A binder for the bacterial [ribosomal protein bS18]-alanine N-acetyltransferase faced a chemically mixed site, where acidic and basic side chains lay among aromatic and aliphatic ones. The problem was to bury the nonpolar surface without stranding the polar groups beside it.

The target sequence: MIRRDMREVLDIEQEAFEFPWSDEDFTRCLRQRNCIGMVAEAGDSVVAFMIYELHRSRLHVLNFAVARSHRRYGIGTRMMEKLVGKLTPERRSRIVLEVRETNLPAQLFFRALGFRATSVLRDFYQDTTEDAYLMHYVSLGAAVGQPLPRRMAG

The starting binder, a nanobody: QVQLVESGGGLVQAGGSLRLSCAASGSDDSIYQMGWYRQAPGKQREVVATSNRTGRTNYADSVKGRFTISRDNDKNTVDLQMNNLKPEDTADYYCRAFTLDVNGNADDYWGQGTQVTVSS

Structure prediction before any mutation:
């Protein structure tokens, strides 16, 4: 993800979320060495993005969205599978993320990919005072060898 | 296991300033969000200000422009600078932290509270 991608990323963010990150929020995050931005492109256009942090033992997804026009093509699955491919049992063995309690489609999406909800964080989202589900994908030796759900291109 | 220790509360005249501080100890890599909440006698606890690990802040409308939250991720501390204090700011102030343990489970933790009293 480079600065040139930012306008398209912001458009996707604003389309996808009731309480979107600002340009400043993205910029502040991406200045940190452990914060990584990733995009998916269709042709010359950005159609999805993910922001994640590198920690000692985990990857932590901070923000993730696919453009509405491209949601039926499995782009979100492929981006998450790419992230899972970065895990190793000896170093970063898991992916962690938060999902709003009211966002059932996202919860089902991550569950189908092998994530499990492990905790409820009460009043985690300050804008709506709603809870978060903390979801984990754990790549122990056996789990790293298992394929994620595959999708046939439409 | 995380322990939160607040300090800096006290009695102050209206228009004055106070700085609250909260230090988290016990776990050093796992704190997502820290913040300040308050509870006046007979009222529900309410959010005052929060800061997440990327620096995104949120403030209650009643304190915007008067209070400033700051966070030091290296020391796991969060401070609340309270300026132009009003009698309605009188409350017990609590530090809160959302954490992630080594097993990937999240918890939240609350401090014991520090009293702020603003006299007219």
């Amino acid at each position: 993800m480079i600065r040139r991608d930012m306008r398209e990323v912001l458009d996707i963010e604003q389309e996808a979320f009731e309480f979107p990150w600002s340009d400043e929020d993205f910029t502040r995050c991406l200045r940190q060495r452990n914060c990584i931005g990733m995009v998916a492109e269709a042709g010359d256009s950005v159609v999805a993005f993910m922001i994640y942090e590198l920690h000692r033992s985990r990857l932590h997804v901070l923000n993730f969205a696919v453009a509405r026009s491209h949601r039926r093509y499995g782009i979100g699955t492929r981006m998450m599978e790419k992230l899972v491919g970065k895990l190793t049992p000896e170093r970063r063995s898991r992916i962690v993320l938060e999902v709003r309690e009211t966002n059932l489609p996202a919860q089902l999406f991550f569950r189908a990919l092998g994530f499990r909800a492990t905790s409820v964080l009460r009043d985690f989202y300050q804008d709506t005072t709603e809870d978060a589900y903390l979801m984990h994908y754990v790549s122990l030796g056996a789990a790293v060898g298992q394929p994620l759900p595959r999708r046939m291109a439409g | 296991q995380v322990q939160l220790v607040e300090s800096g509360g006290g009695l102050v005249q209206a228009g004055g300033s106070l700085r609250l501080s909260c230090a988290a100890s016990g776990s050093d890599d796992s704190i997502y969000q820290m913040g300040w909440y308050r509870q006046a006698p007979g009222k529900q606890r309410e959010v005052v200000a929060t800061s997440n690990r990327t620096g995104r802040t949120n403030y209650a409308d009643s304190v915007k422009g008067r209070f400033t939250i700051s966070r030091d991720n290296d020391k796991n501390t969060v401070d609340l600078q309270m300026n132009n204090l009003k009698p309605e700011d009188t409350a017990d102030y609590y530090c809160r932290a959302f954490t992630l343990d080594v097993n990937g489970n999240a918890d939240d933790y609350w401090g014991q509270g520090t009293q702020v009293t603003v006299s007219s």

Residues are numbered sequentially along each chain, not by an antibody scheme. All structures and binding effects described here were predicted, and none was measured.

The first trial combined G55Y and R56S in CDR2 with G104S in CDR3, and its predicted affinity fell behind that of the starting design. Binder R56 had formed a salt bridge with target D25, packed against W21 and hydrogen-bonded to the P20 backbone. Serine is too short for that role, but the variant could not be placed reliably and no single mutation could be blamed.

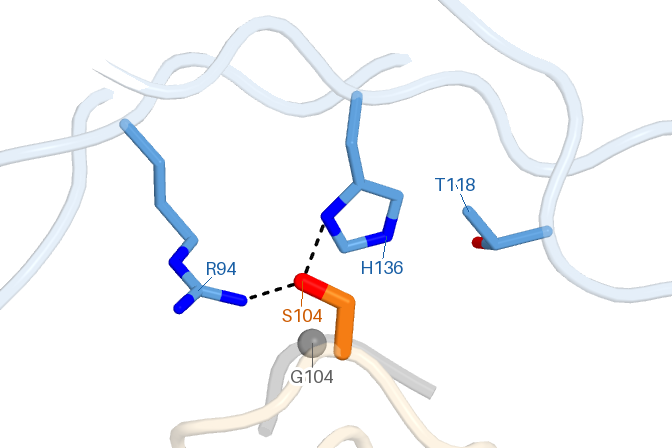
G104S near target R94, T118 and H136, with the old side chain gray, the new one orange and target residues blue. Throughout, dashed lines are the polar contacts of just the one model drawn; a bond that most other predictions lack is treated as absent in the text.

Y32S in CDR1, paired with R53G in CDR2, was expected to weaken the complex. The tyrosine had rested against target H60, L121, F124 and L134, while the arginine had engaged E53 and H60. Removing both large side chains may have hollowed out the interface, although no dependable model showed this.

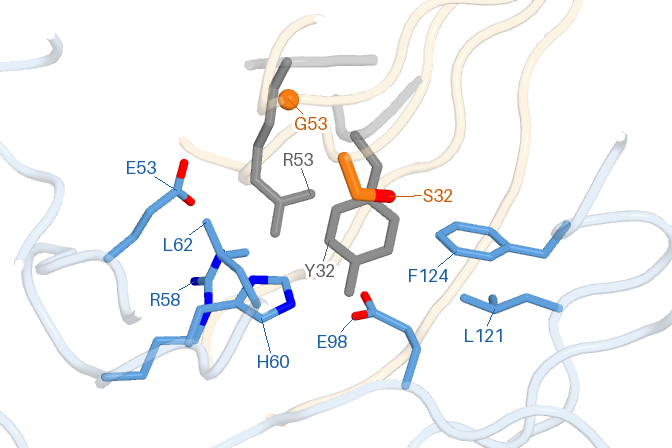
Y32S and R53G with target E53, H60, L121 and F124.

T54S, in CDR2, was judged unfavorable for predicted binding. The threonine had touched target C29, and serine lacks its methyl group. The variant's position was uncertain, but the result suggested that nonpolar bulk mattered here.

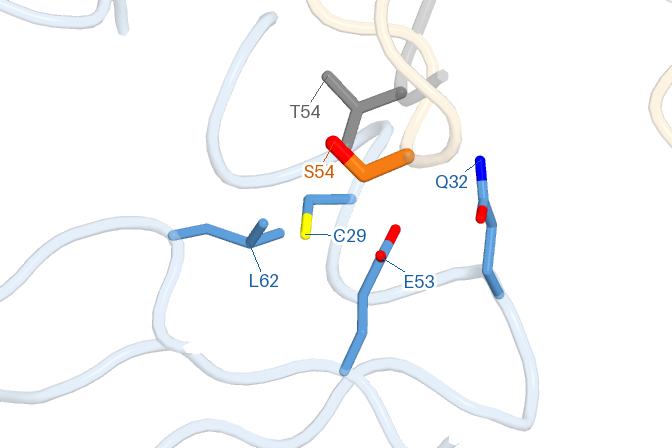
T54S beside target C29, Q32, E53 and L62.

G55K in CDR2, with R96Q and G104F in CDR3, was in a word worse by prediction. Binder G55 had only grazed target R28, whereas R96 had hydrogen-bonded to the target R122 backbone and the G104 backbone to target H136. Without a trustworthy structure, the effects could not be separated, and the starting design remained the working design.

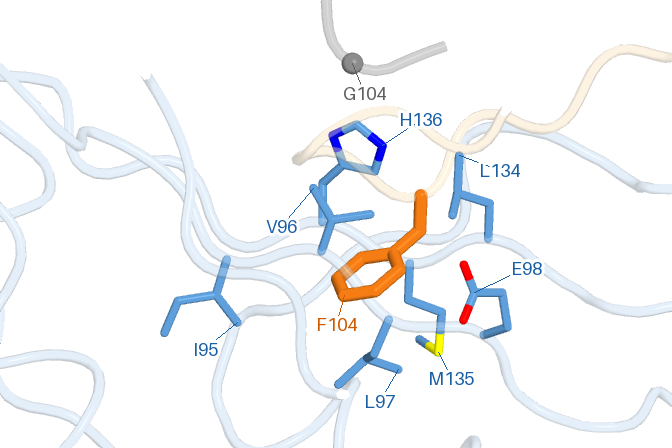
G104F, laid onto the earlier design's pose, with target V96, L134 and H136.

Bearing T54I, the binder was predicted to hold the target more strongly. Isoleucine kept the contact with target C29, reached W21 and made a backbone hydrogen bond to R28, although binder Y32 lost touch with target H60. Together with the serine result, this suggested a hydrophobic patch that threonine had underfilled. T54I entered the working design.

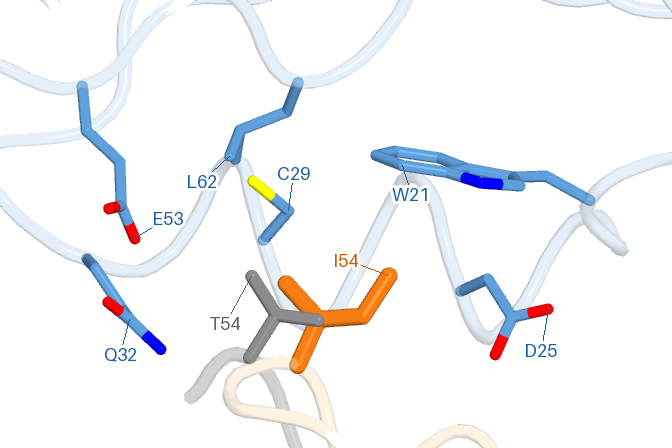
T54I with target W21, D25 and C29.

With R96L, predicted affinity came out far behind that of the working design. Leucine has no side-chain donor to replace the arginine's hydrogen bond to the target R122 backbone. No reliable binding geometry emerged, but this lone mutation implied that the arginine was important.

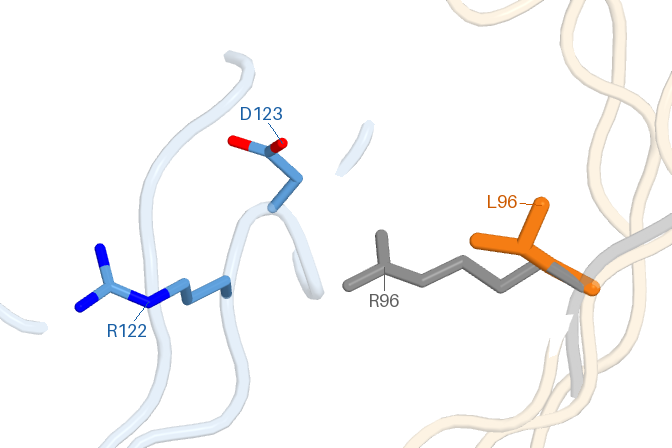
R96L, laid onto the earlier design's pose, beside target R122 and D123.

N58Y in CDR2 and V102E in CDR3 were together expected to strengthen the complex. The asparagine had barely reached target Q126 and D127, and the tyrosine packed against both. The valine had only brushed target S57, whereas the glutamate hydrogen-bonded to it and formed a salt bridge with the target's R56. Either mutation could have supplied the gain, and both were kept.

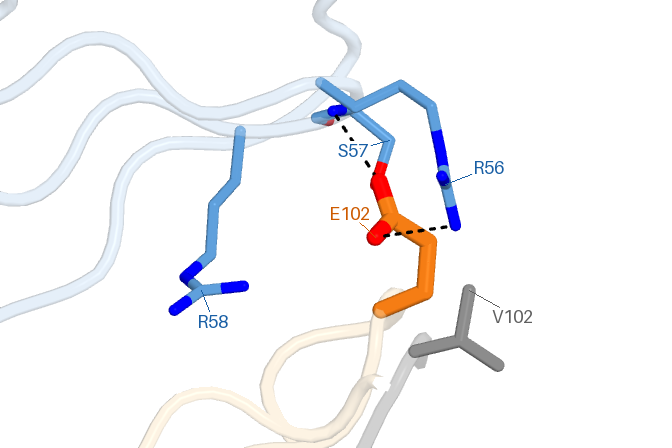
V102E with target R56, S57 and R58.

The computed effect of N105Y, in CDR3, was neutral. The asparagine had scarcely met target H136, while the tyrosine lay against H136 and T118 and hydrogen-bonded to R94. These added contacts brought no evident benefit, and the mutation was set aside.

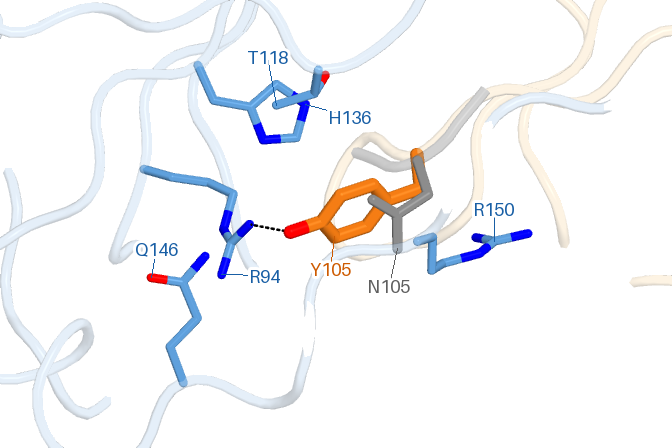
N105Y with target R94, T118 and H136.

S30D, in CDR1, could also be summed up as neutral in the prediction. Aspartate turned a glancing contact with target R58 into a salt bridge. The cost of stripping water from both charges may have offset their attraction, and serine was retained.

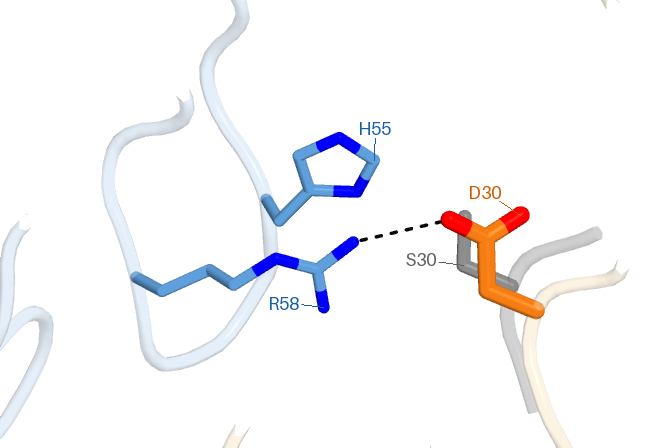
S30D near target H55 and R58.

Carrying Y32M, the binder was predicted to bind far more strongly. In the working design the tyrosine had lain against target E98 and F124. Methionine packed against H60 and L121 instead, and binder R53 gained a hydrogen bond to target H60. A flexible, nonpolar chain probably fitted this surface better than a rigid ring, while offering reach that serine lacked. Y32M was adopted.

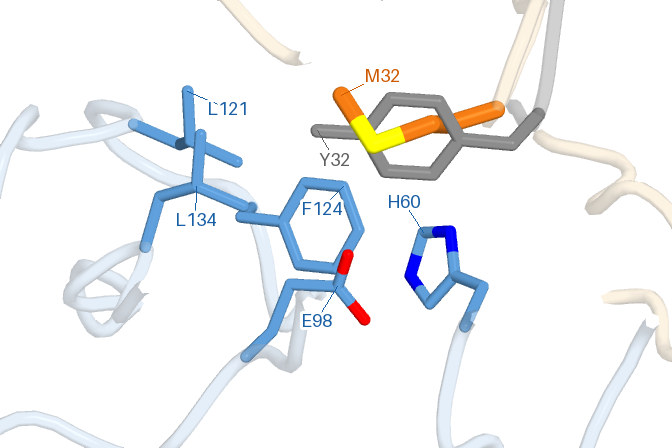
Y32M among target H60, E98, L121, F124 and L134.

The predicted affinity of the CDR3 pair N103S and G104S came out about even with the working design. Binder position 103 kept its backbone hydrogen bond to target R94, but position 104 traded its bond to H136 for light contacts. Binder A106 gained packing on target L121, while binder E102 lost some contact with target R56 and S57. These shifts may have balanced, and neither mutation was kept.

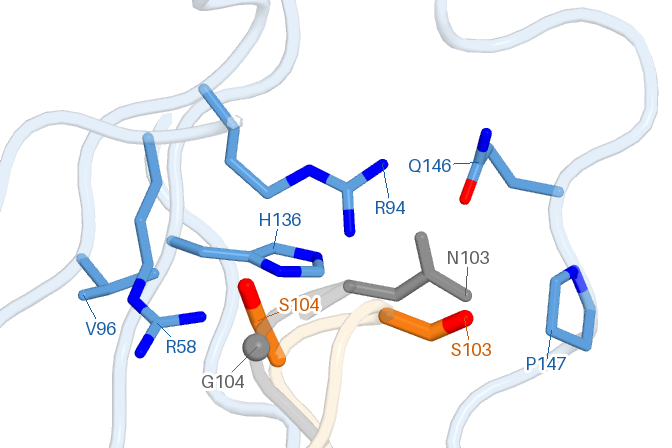
G104S and N103S with target R58, R94, V96 and H136.

N103S alone was expected to leave the strength of the complex essentially unchanged. The bond to target R94 came from the binder's backbone and survived, which probably explained the tolerance. The working design kept its asparagine.

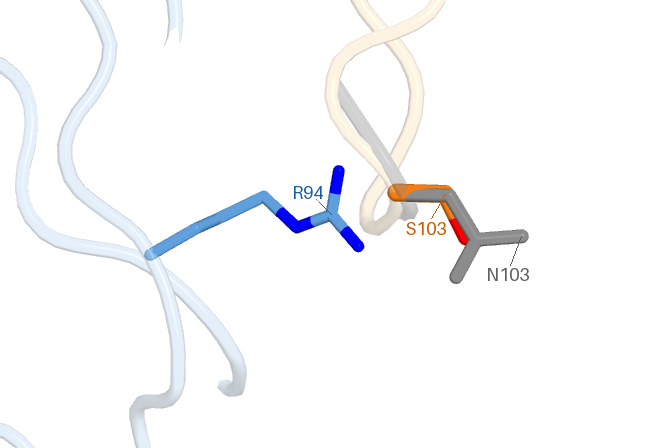
N103S beside target R94.

M32I, R56Y and the CDR3 mutation L100I were jointly judged unfavorable for predicted binding. Binder I32 touched target F124 in place of H60 and L121. Binder Y56 still packed on target W21 but lost the D25 salt bridge and the hydrogen bonds to the F19 and P20 backbone. Binder I100 kept leucine's contacts and added target V96. The losses at positions 32 and 56 were the likelier causes, and the set was discarded.

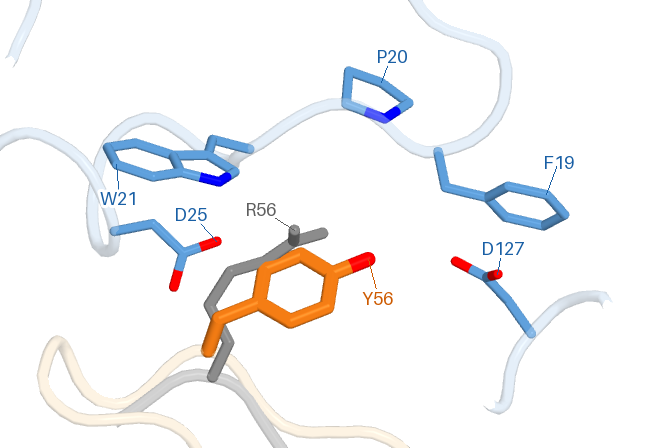
R56Y with target F19, P20, W21 and D25.

R53S, combined with N105Y and D107Y in CDR3, was better by prediction. Serine gave up the arginine's bonds to target E53 and H60, but also removed a positive charge close to target R58. Binder positions 105 and 107 had made no steady contact; now Y105 rested on target H136, and Y107 on R150, R151 and M152. N105Y had been neutral in an earlier background, which pointed toward the other mutations without settling their shares. All three joined the working design.

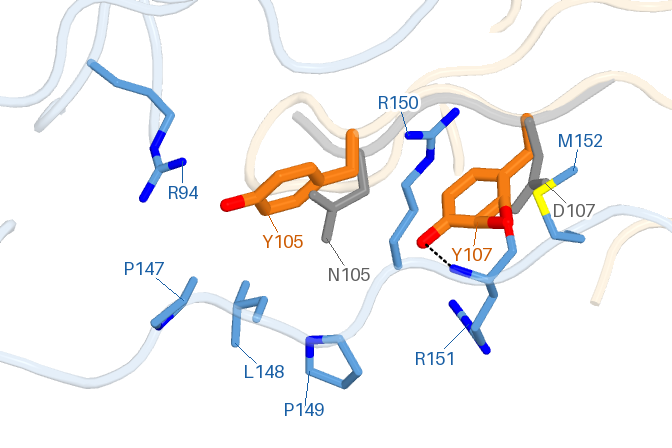
N105Y and D107Y with target R94, R150, R151 and M152.

With R96Y, G104D and D108N, all in CDR3, the binder was predicted to bind far less strongly, and it could not be placed with confidence. Binder D108 had barely touched target A153, while R96 and G104 had each supplied a hydrogen bond. Losing R96 might have sufficed, given the leucine result, but the other mutations could have contributed.

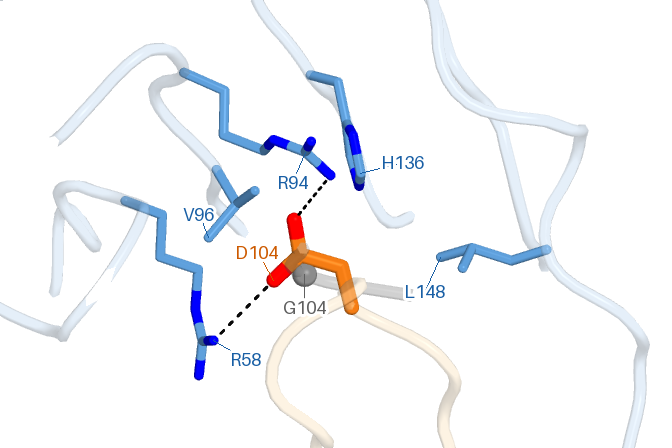
G104D with target R58, R94, V96 and H136.

Y107I left predicted affinity far behind that of the working design. Isoleucine made no lasting target contact where tyrosine had covered R150, R151 and M152. Binder S30, M32 and Y58 also lost contacts, while S53 and A106 gained some. A broad aromatic ring probably suited the long arginine and methionine side chains better than a short, branched group did. Tyrosine was retained.

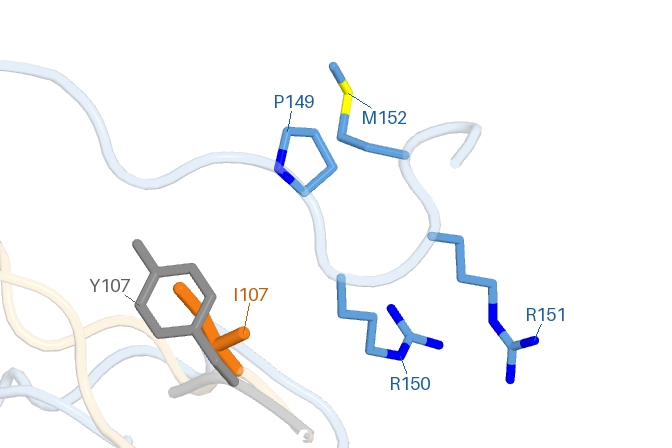
Y107I beside target P149, R150, R151 and M152.

The best design overall carried Y32M, R53S, T54I, N58Y, V102E, N105Y and D107Y. It was predicted to bind far better than the starting design, with a confidently modelled interface.

Its sequence: QVQLVESGGGLVQAGGSLRLSCAASGSDDSIMQMGWYRQAPGKQREVVATSNSIGRTYYADSVKGRFTISRDNDKNTVDLQMNNLKPEDTADYYCRAFTLDENGYAYDYWGQGTQVTVSS

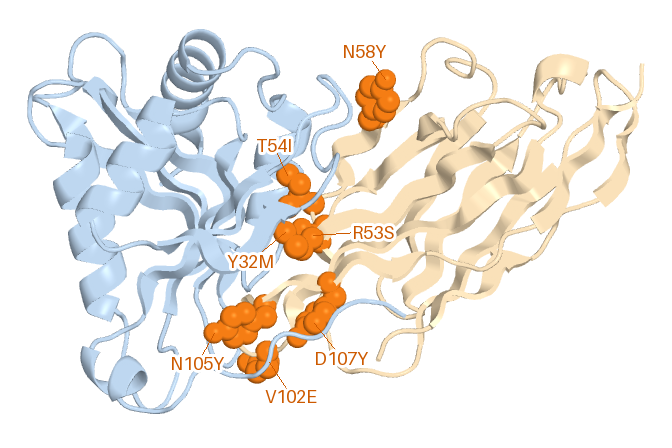
The final complex, with the target pale blue, the binder pale orange and side chains that differ from the start as orange spheres.

For this target, the predictions favored methionine at binder position 32 against target H60, L121 and F124, isoleucine at 54 against W21 and C29, and tyrosine at 107 against R150 through M152. They favored keeping arginine at binder position 96 for the target R122 backbone and, on less direct evidence, at 56 for D25 and the F19 and P20 backbone. Binder Y58, beside target Q126 and D127, and E102, beside target R56 and S57, were supported only as a pair. Binder F98 and L100 supplied further nonpolar packing.

The predictions disfavored serine at binder position 54, isoleucine at 107 and every combination that replaced either of those arginines. Extra contacts at binder positions 30 and 105 earned nothing on their own, and the salt bridge from 53 was dispensable in the final combination. The clearest predicted gains from single mutations came from fitting nonpolar side chains to the target while leaving those two arginines in place.